Ranking minibinder variants against a nucleoside diphosphate kinase regulator

The target was a nucleoside diphosphate kinase regulator from Alphaproteobacteria, possibly a single domain of the protein. Its binding site combined helices, strands and loops, with both nonpolar and charged side chains on display.

Target sequence: MRPAGVFPPIILTETDHDRLSGLAEAIADTLPDVYDYLATELDRAVVVGPDEIAPSIVTMNARVTFRDEVAGQERTVTLVYPQEADLAAGRVSVLTPIGAALIGVAEKQSITWYTRQGEAKTLTVLTVEHAMQEEALALSGE

The starting design was a helical minibinder of 94 residues: HHLQQQLKEVKRMTKDRPKFMKRAFKKMLKFPGKAAKKIQKKIKKFLKNGGGDEDAAADIRRSIKNEKLIIIASANLFAQDIFNFLQDVRAVLN

Here is the predicted structure of the unmutated complex.
Amino acid sequence: MRPAGVFPPIILTETDHDRLSGLAEAIADTLPDVYDYLATELDRAVVVGPDEIAPSIVTMNARVTFRDEVAGQERTVTLVYPQEADLAAGRVSVLTPIGAALIGVAEKQSITWYTRQGEAKTLTVLTVEHAMQEEALALSGE
Amino acid sequence: HHLQQQLKEVKRMTKDRPKFMKRAFKKMLKFPGKAAKKIQKKIKKFLKNGGGDEDAAADIRRSIKNEKLIIIASANLFAQDIFNFLQDVRAVLN
Repeated sequence: MRPAGVFPPIILTETDHDRLSGLAEAIADTLPDVYDYLATELDRAVVVGPDEIAPSIVTMNARVTFRDEVAGQERTVTLVYPQEADLAAGRVSVLTPIGAALIGVAEKQSITWYTRQGEAKTLTVLTVEHAMQEEALALSGE
Repeated sequence: HHLQQQLKEVKRMTKDRPKFMKRAFKKMLKFPGKAAKKIQKKIKKFLKNGGGDEDAAADIRRSIKNEKLIIIASANLFAQDIFNFLQDVRAVLN
């Protein structure tokens, strides 16, 4: 998990904030480390409407390419809710250290997060693609 | 010298990481048992009271739904632990 409250507040759509809040409440007693991080970041998050969020922000169901600075390799994952997770297909649950580190961050941000063993790892978000806006992002030429 | 450092790191990883993951897996298996007992108690109380308490029935359904989520989320955490371990070993060996 990222150190809670250290980085800029995450940016979430209203829908993502509502659903993530419900998930956090459901796991509070049994997955306290995930809960502690997620509840803290949700409480301080900037919540915006769906038309007000920049396409560079990682939202639920976004396809994210990032550089794993430890491995020196790029990875592409899709950020999903737990029941949709499939690591072989690159679908990463938001209730995991990598997934929780990515939600609500922007392209070009470097973030430090901790494995469940306590090892520090660093990633840099390179691109964010949205399932309903993938073609629009490509047409923008940005 | 560089090769010696790589071998030392691989040895550390193959000793410590599997031990941590084994403990995490045991913890993951333990939680469903506790939740099952808690839900069983709610069902027994609901039936003892005649089984007509709709608020109790809704609470039981909600508890079962939440336990399914917790099992899935816990499995995802363990799967990510394994994936991260394999990625780290691959990075050291390459």

All structures and binding outcomes here were computed, with nothing measured at the bench.

At the start, the binder's second helix supplied most of the interface. Binder L69, I70, I72 and L77 lay against a surface that included target L23, T30, L31, V34 and P82, while binder N76 and Q80 formed hydrogen bonds and D81 paired with target R116. The binder's first helix touched the target through R17, F20 and F31. Each design was compared with the best one up to that point, called the reference. All mutations were in the binder, and target residues are labelled as such.

After Q87->E, the binder likely bound as before, and the starting design remained the reference. Q87, late in the second helix, had only grazed target R75, and the glutamate found no lasting partner despite its complementary charge. Elsewhere, binder N66 met target A26 and binder F83 met target L87, while binder Q80 lost its hydrogen bonds. Those shifts may have offset one another.

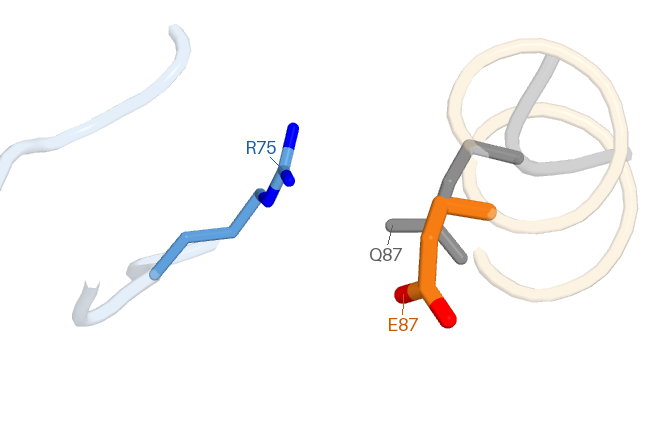
Q87->E near target R75, with the old side chain in gray, the new one in orange and the target in blue. Throughout, dashed lines are the polar contacts of just the one model drawn; the text follows the consensus of the predictions, so the two can differ.

In the next design, N76->W sharply lowered predicted binding and was dropped. N76, on the second helix, had hydrogen bonded to the backbone of target P82 and rested against target S93. With tryptophan there, the binder could not be placed reliably. A small amide can sit close to a backbone, and a bulky indole probably could neither fit that space nor reproduce the bond.

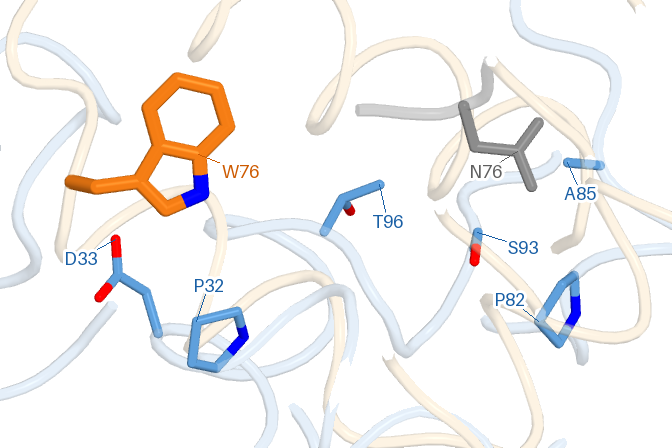
N76->W overlaid on the reference pose, with target P82, A85, S93 and T96 among the residues shown.

Consider E67->Y, which improved modelled binding and became part of the reference. Neither side chain at this second-helix position held a steady contact in the comparison, so direct contacts did not explain the gain. Nearby, however, binder N66 settled against target A26 and binder L69 reached target I27. Replacing the charge with an aromatic ring may have altered how this stretch of helix sat.

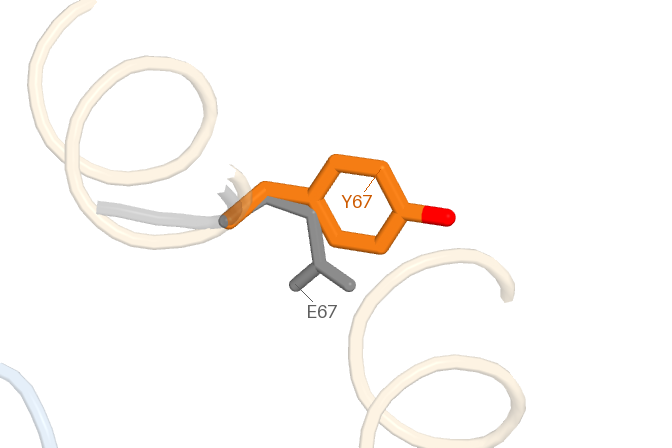
E67->Y, with no target residue near enough to be shown.

For binding to the target, Q80->V was predicted to be highly detrimental, and the glutamine stayed. From the second helix, Q80 had lain against target T96 and I98, hydrogen bonding to the former and to the backbone of the latter. The valine design had no dependable bound arrangement. Valine is short, branched close to the backbone and a mediocre helix former, so it plausibly failed to reach the surface that glutamine covered.

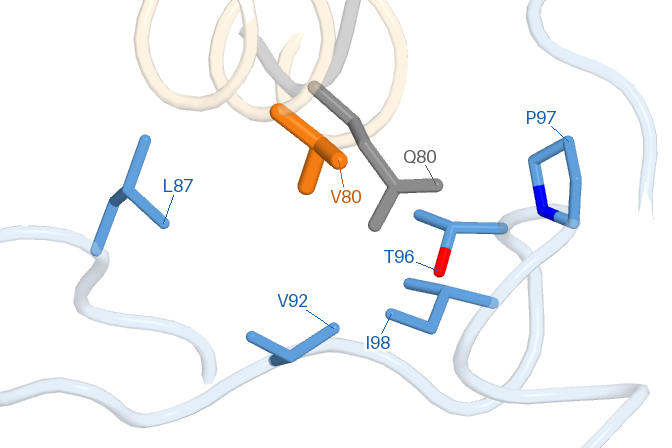
Q80->V among target L87, V92, T96, P97 and I98.

For this binder, I70->G helped predicted binding and was carried forward. The isoleucine, on the second helix, had pressed against target T30, whereas glycine only skimmed target I27, T30 and L31. Binder A35 gained contact with target D29, binder F20 with target R116 and binder L69 with target Q83. A like-charge approach between binder K27 and target R116 disappeared, as did some packing by binder F31 and L69. Glycine usually costs helix stability, but removing bulk here may have let both helices settle more favorably.

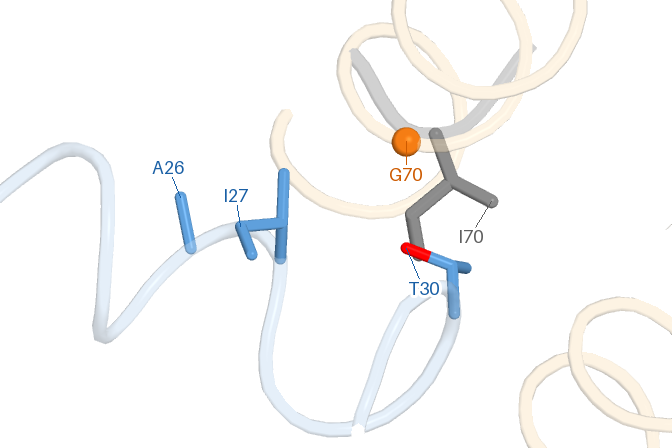
I70->G beside target A26, I27 and T30.

After D55->E, the binder was expected to bind much as before, and the mutation was not kept. Neither residue at this second-helix position engaged the target. Lengthening an acidic side chain by one carbon, away from the interface, presumably changed little that the target could sense.

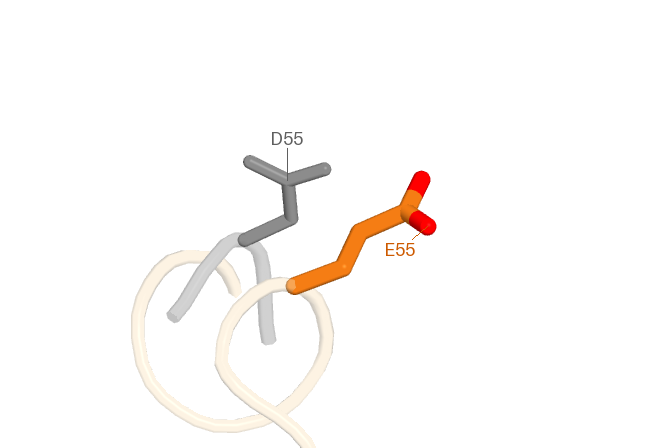
D55->E, with no target residue within drawing range.

In the following design, P32->L raised computed binding by a large margin and entered the reference. The proline in the first helix had hardly reached target T30, while leucine packed against it. Binder L69 also regained target I27 and binder N76 contacted target S93, although binder D88 came near the like-charged target E119. Leucine probably offered both a longer nonpolar side chain and the backbone NH that proline lacks for helical hydrogen bonding.

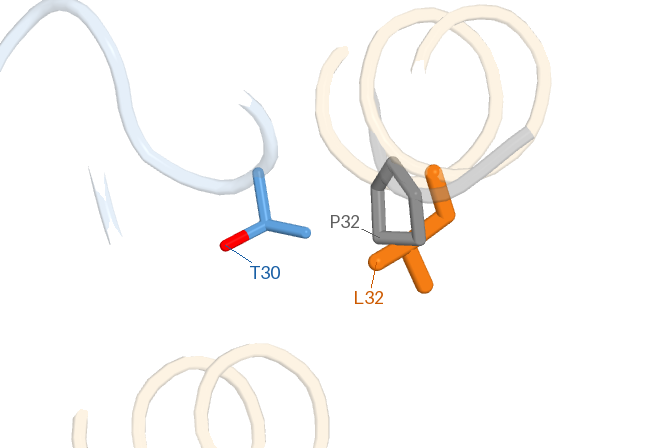
P32->L next to target T30.

Consider L69->I together with Q80->W, a second-helix pair that left predicted binding about level and was not adopted. L69 had touched target L23, I27, P82 and Q83, whereas isoleucine touched only target A26. Tryptophan gave up the glutamine's hydrogen bonds but spread over target T96, P97 and I98, and binder N76 gained a hydrogen bond to target S93. Given the valine result, reach and packing may have mattered more at binder position 80 than the amide itself, though the paired mutations could have masked each other.

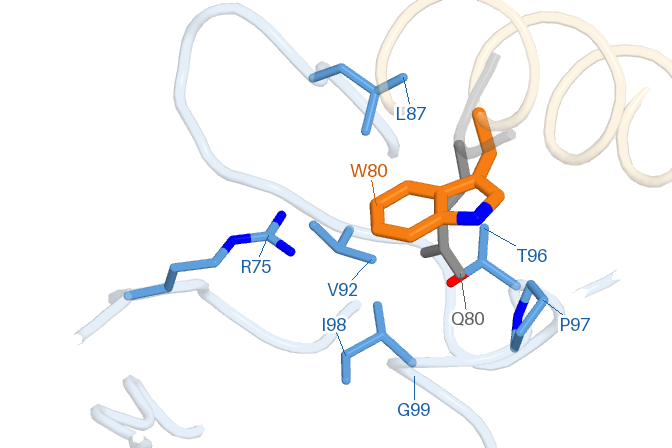
Q80->W with nearby target residues including L87, V92, T96, P97 and I98.

For binding to the target, K38->Y was neutral in the predictions, so the lysine remained. K38, on the first helix, had formed a salt bridge with target D29, and tyrosine made no stable contact in its place. Binder A35 and Y67 also lost their packing, on target D29 and T30 respectively. Salt bridges near the rim of an interface compete with water, which could explain why this one seemed dispensable.

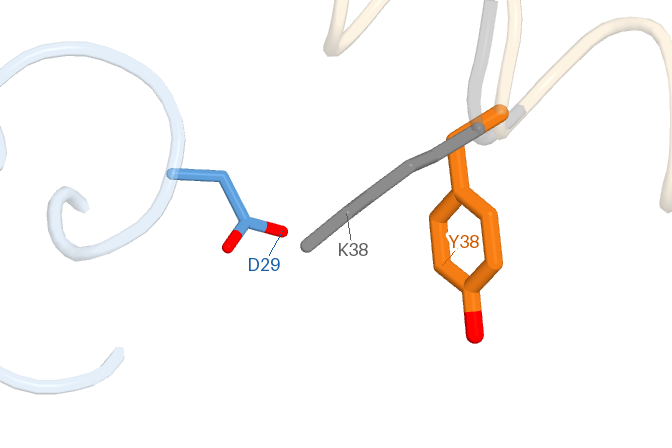
K38->Y near target D29.

For this binder, Q80->M with N84->L made no clear difference to modelled binding, and the reference stood. Methionine lay against target V92, T96 and I98 without the glutamine's hydrogen bonds. One turn along the second helix, leucine traded the asparagine's hydrogen bond to target R75 for a faint touch on target I98 and W113. Binder R17 and N76 gained polar contacts with target E119 and S93 respectively. Compensation was possible, but the result again suggested that a long side chain could serve at binder position 80.

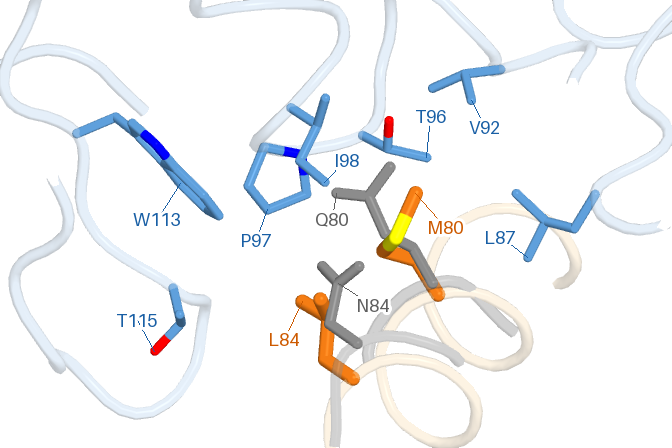
Q80->M and N84->L with target residues including V92, T96, I98, W113 and T115.

After F83->T, the binder likely bound about as tightly, and the phenylalanine was retained. Its ring, on the second helix, had rested on target R75 and L87. Threonine kept only the contact with target L87, and binder N84 lost its hydrogen bond to target R75. Engaging that arginine apparently contributed little.

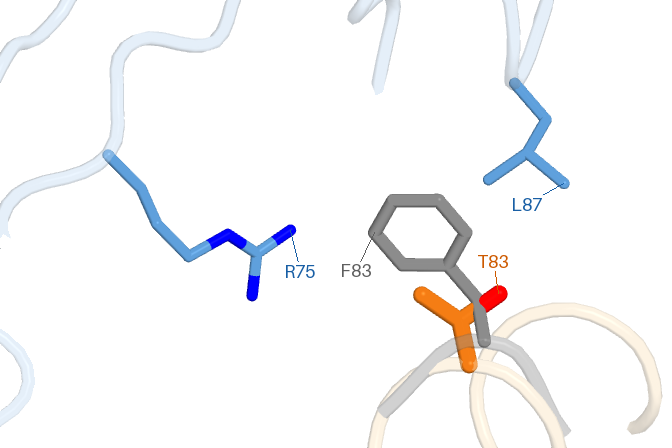
F83->T beside target R75 and L87.

Next, F31->D with S74->M lowered predicted binding, and the pair was set aside. F31, on the first helix, had covered target T30 and P32. Aspartate kept the proline contact but sat near target D33, another negative charge. At binder position 74 on the second helix, serine and methionine both merely brushed target L31. Binder A35 gained target T30, but binder R17, F20 and K38 all lost contacts. Charge repulsion or the methionine's extra bulk could have displaced the first helix, and this design could not separate the two.

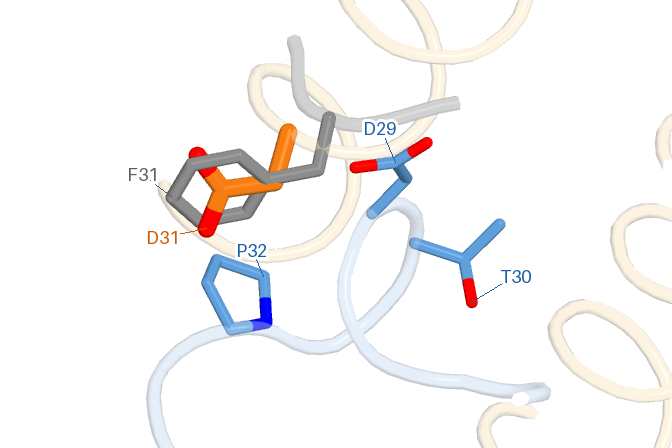
F31->D near target D29, T30 and P32.

Consider N66->F with D81->N, both on the second helix, which worsened computed binding and were not kept. Phenylalanine retained the asparagine's contact with target A26 and added target E25, which also paired with binder R62. D81 had packed against target R116 and formed a salt bridge with it, while the neutral asparagine held no contact. Binder R17, L69 and N76 lost contacts too. Losing the charge pair was a plausible cause, although neither mutation was tested alone.

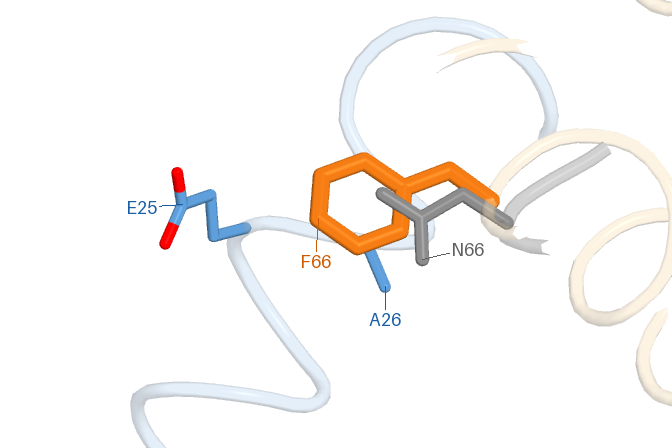
N66->F beside target E25 and A26.

For binding to the target, F31->Y was predicted to be neutral, leaving the reference unchanged. Tyrosine covered target T30 and P32 just as phenylalanine had. The shared ring presumably did the same job, with no evident use for the added hydroxyl.

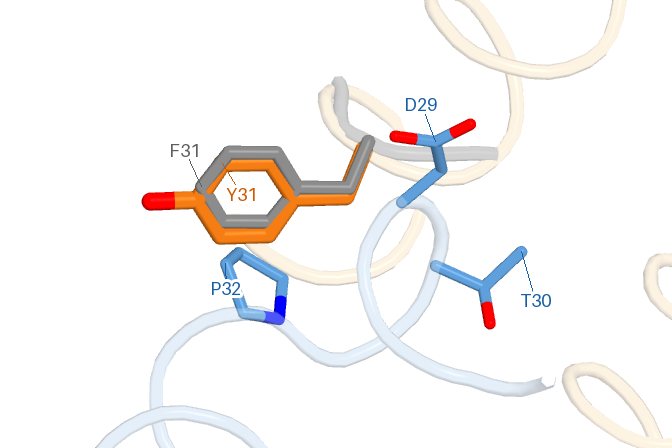
F31->Y near target D29, T30 and P32.

For this binder, R17->F with F31->D helped predicted binding, and both first-helix mutations joined the reference. R17 had hydrogen bonded to target Q117, which phenylalanine only grazed. Aspartate again kept target P32 and lost target T30, this time without the close approach to target D33. Binder A35 gained target T30, binder N84 shifted from target R75 to target T115, and binder D88 no longer sat near the like-charged target D68. Since F31->D had now appeared in both a worse and a better pair, its partner mutation seemed to matter. The contacts did not clearly explain the gain, and neither mutation could be credited alone.

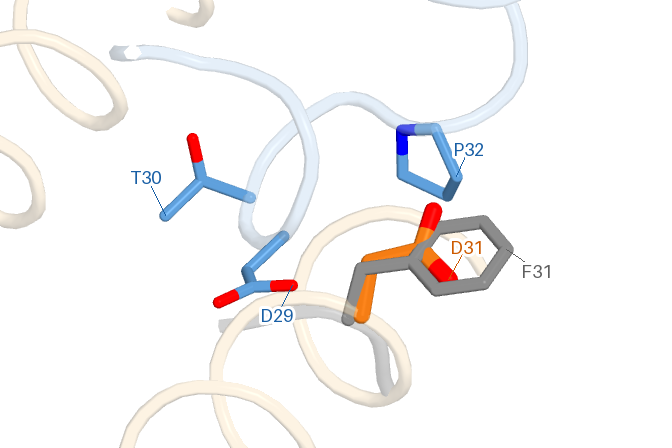
F31->D with target D29, T30 and P32.

After L77->W, the binder likely bound far more loosely, so the leucine was kept. L77, central to the second helix's binding face, had nestled against target L31, T96 and R116. Tryptophan still touched target R116 but otherwise moved to target M1, V34 and P97. Binder D81 lost its packing on target R116, and binder N84 lost target T115. The indole was probably too large for the leucine's niche and disturbed its neighbors.

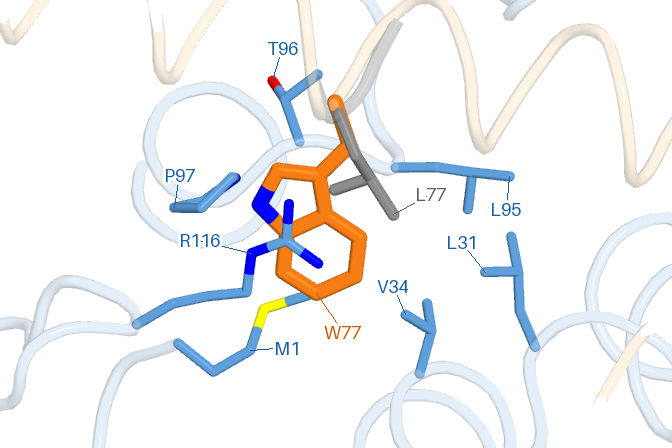
L77->W among target M1, L31, V34, L95, T96, P97 and R116.

The best design overall carried R17->F, F31->D, P32->L, E67->Y and I70->G. It had a confidently modelled interface and was predicted to bind far better than the start.

Final sequence: HHLQQQLKEVKRMTKDFPKFMKRAFKKMLKDLGKAAKKIQKKIKKFLKNGGGDEDAAADIRRSIKNYKLGIIASANLFAQDIFNFLQDVRAVLN

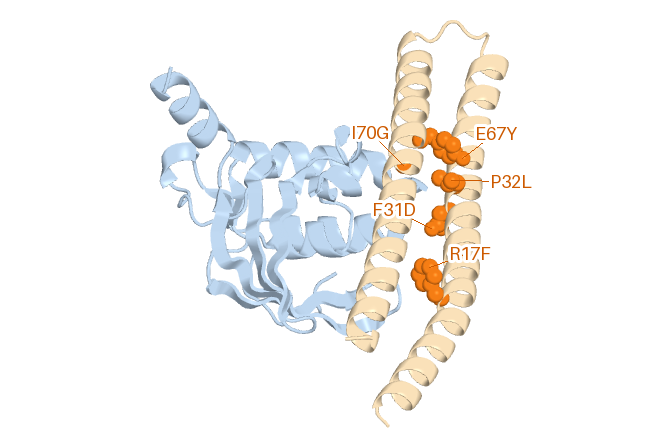
The whole final complex, with the target in pale blue, the binder in pale orange and side chains that differ from the start as orange spheres.

For this target, the predictions favored an interface centered on the binder's second helix. That meant a compact asparagine at 76 for the backbone of target P82, a medium-sized leucine at 77 against target L31, T96 and R116, and a side chain at 80 long enough to reach target T96 and I98. Glutamine served there, and methionine and tryptophan were tolerated in paired mutations. An aspartate at binder position 81, facing target R116, also looked worth keeping, on less direct evidence.

Around target T30, the predictions favored leucine over proline at binder position 32, glycine over isoleucine at 70 and tyrosine over glutamate at 67. Binder F17 and D31 were supported only as a pair, while binder positions 38, 55, 83 and 87 tolerated the substitutions tried. The clearest things to avoid in the binder were tryptophan at 76 or 77 and a short, branched valine at 80.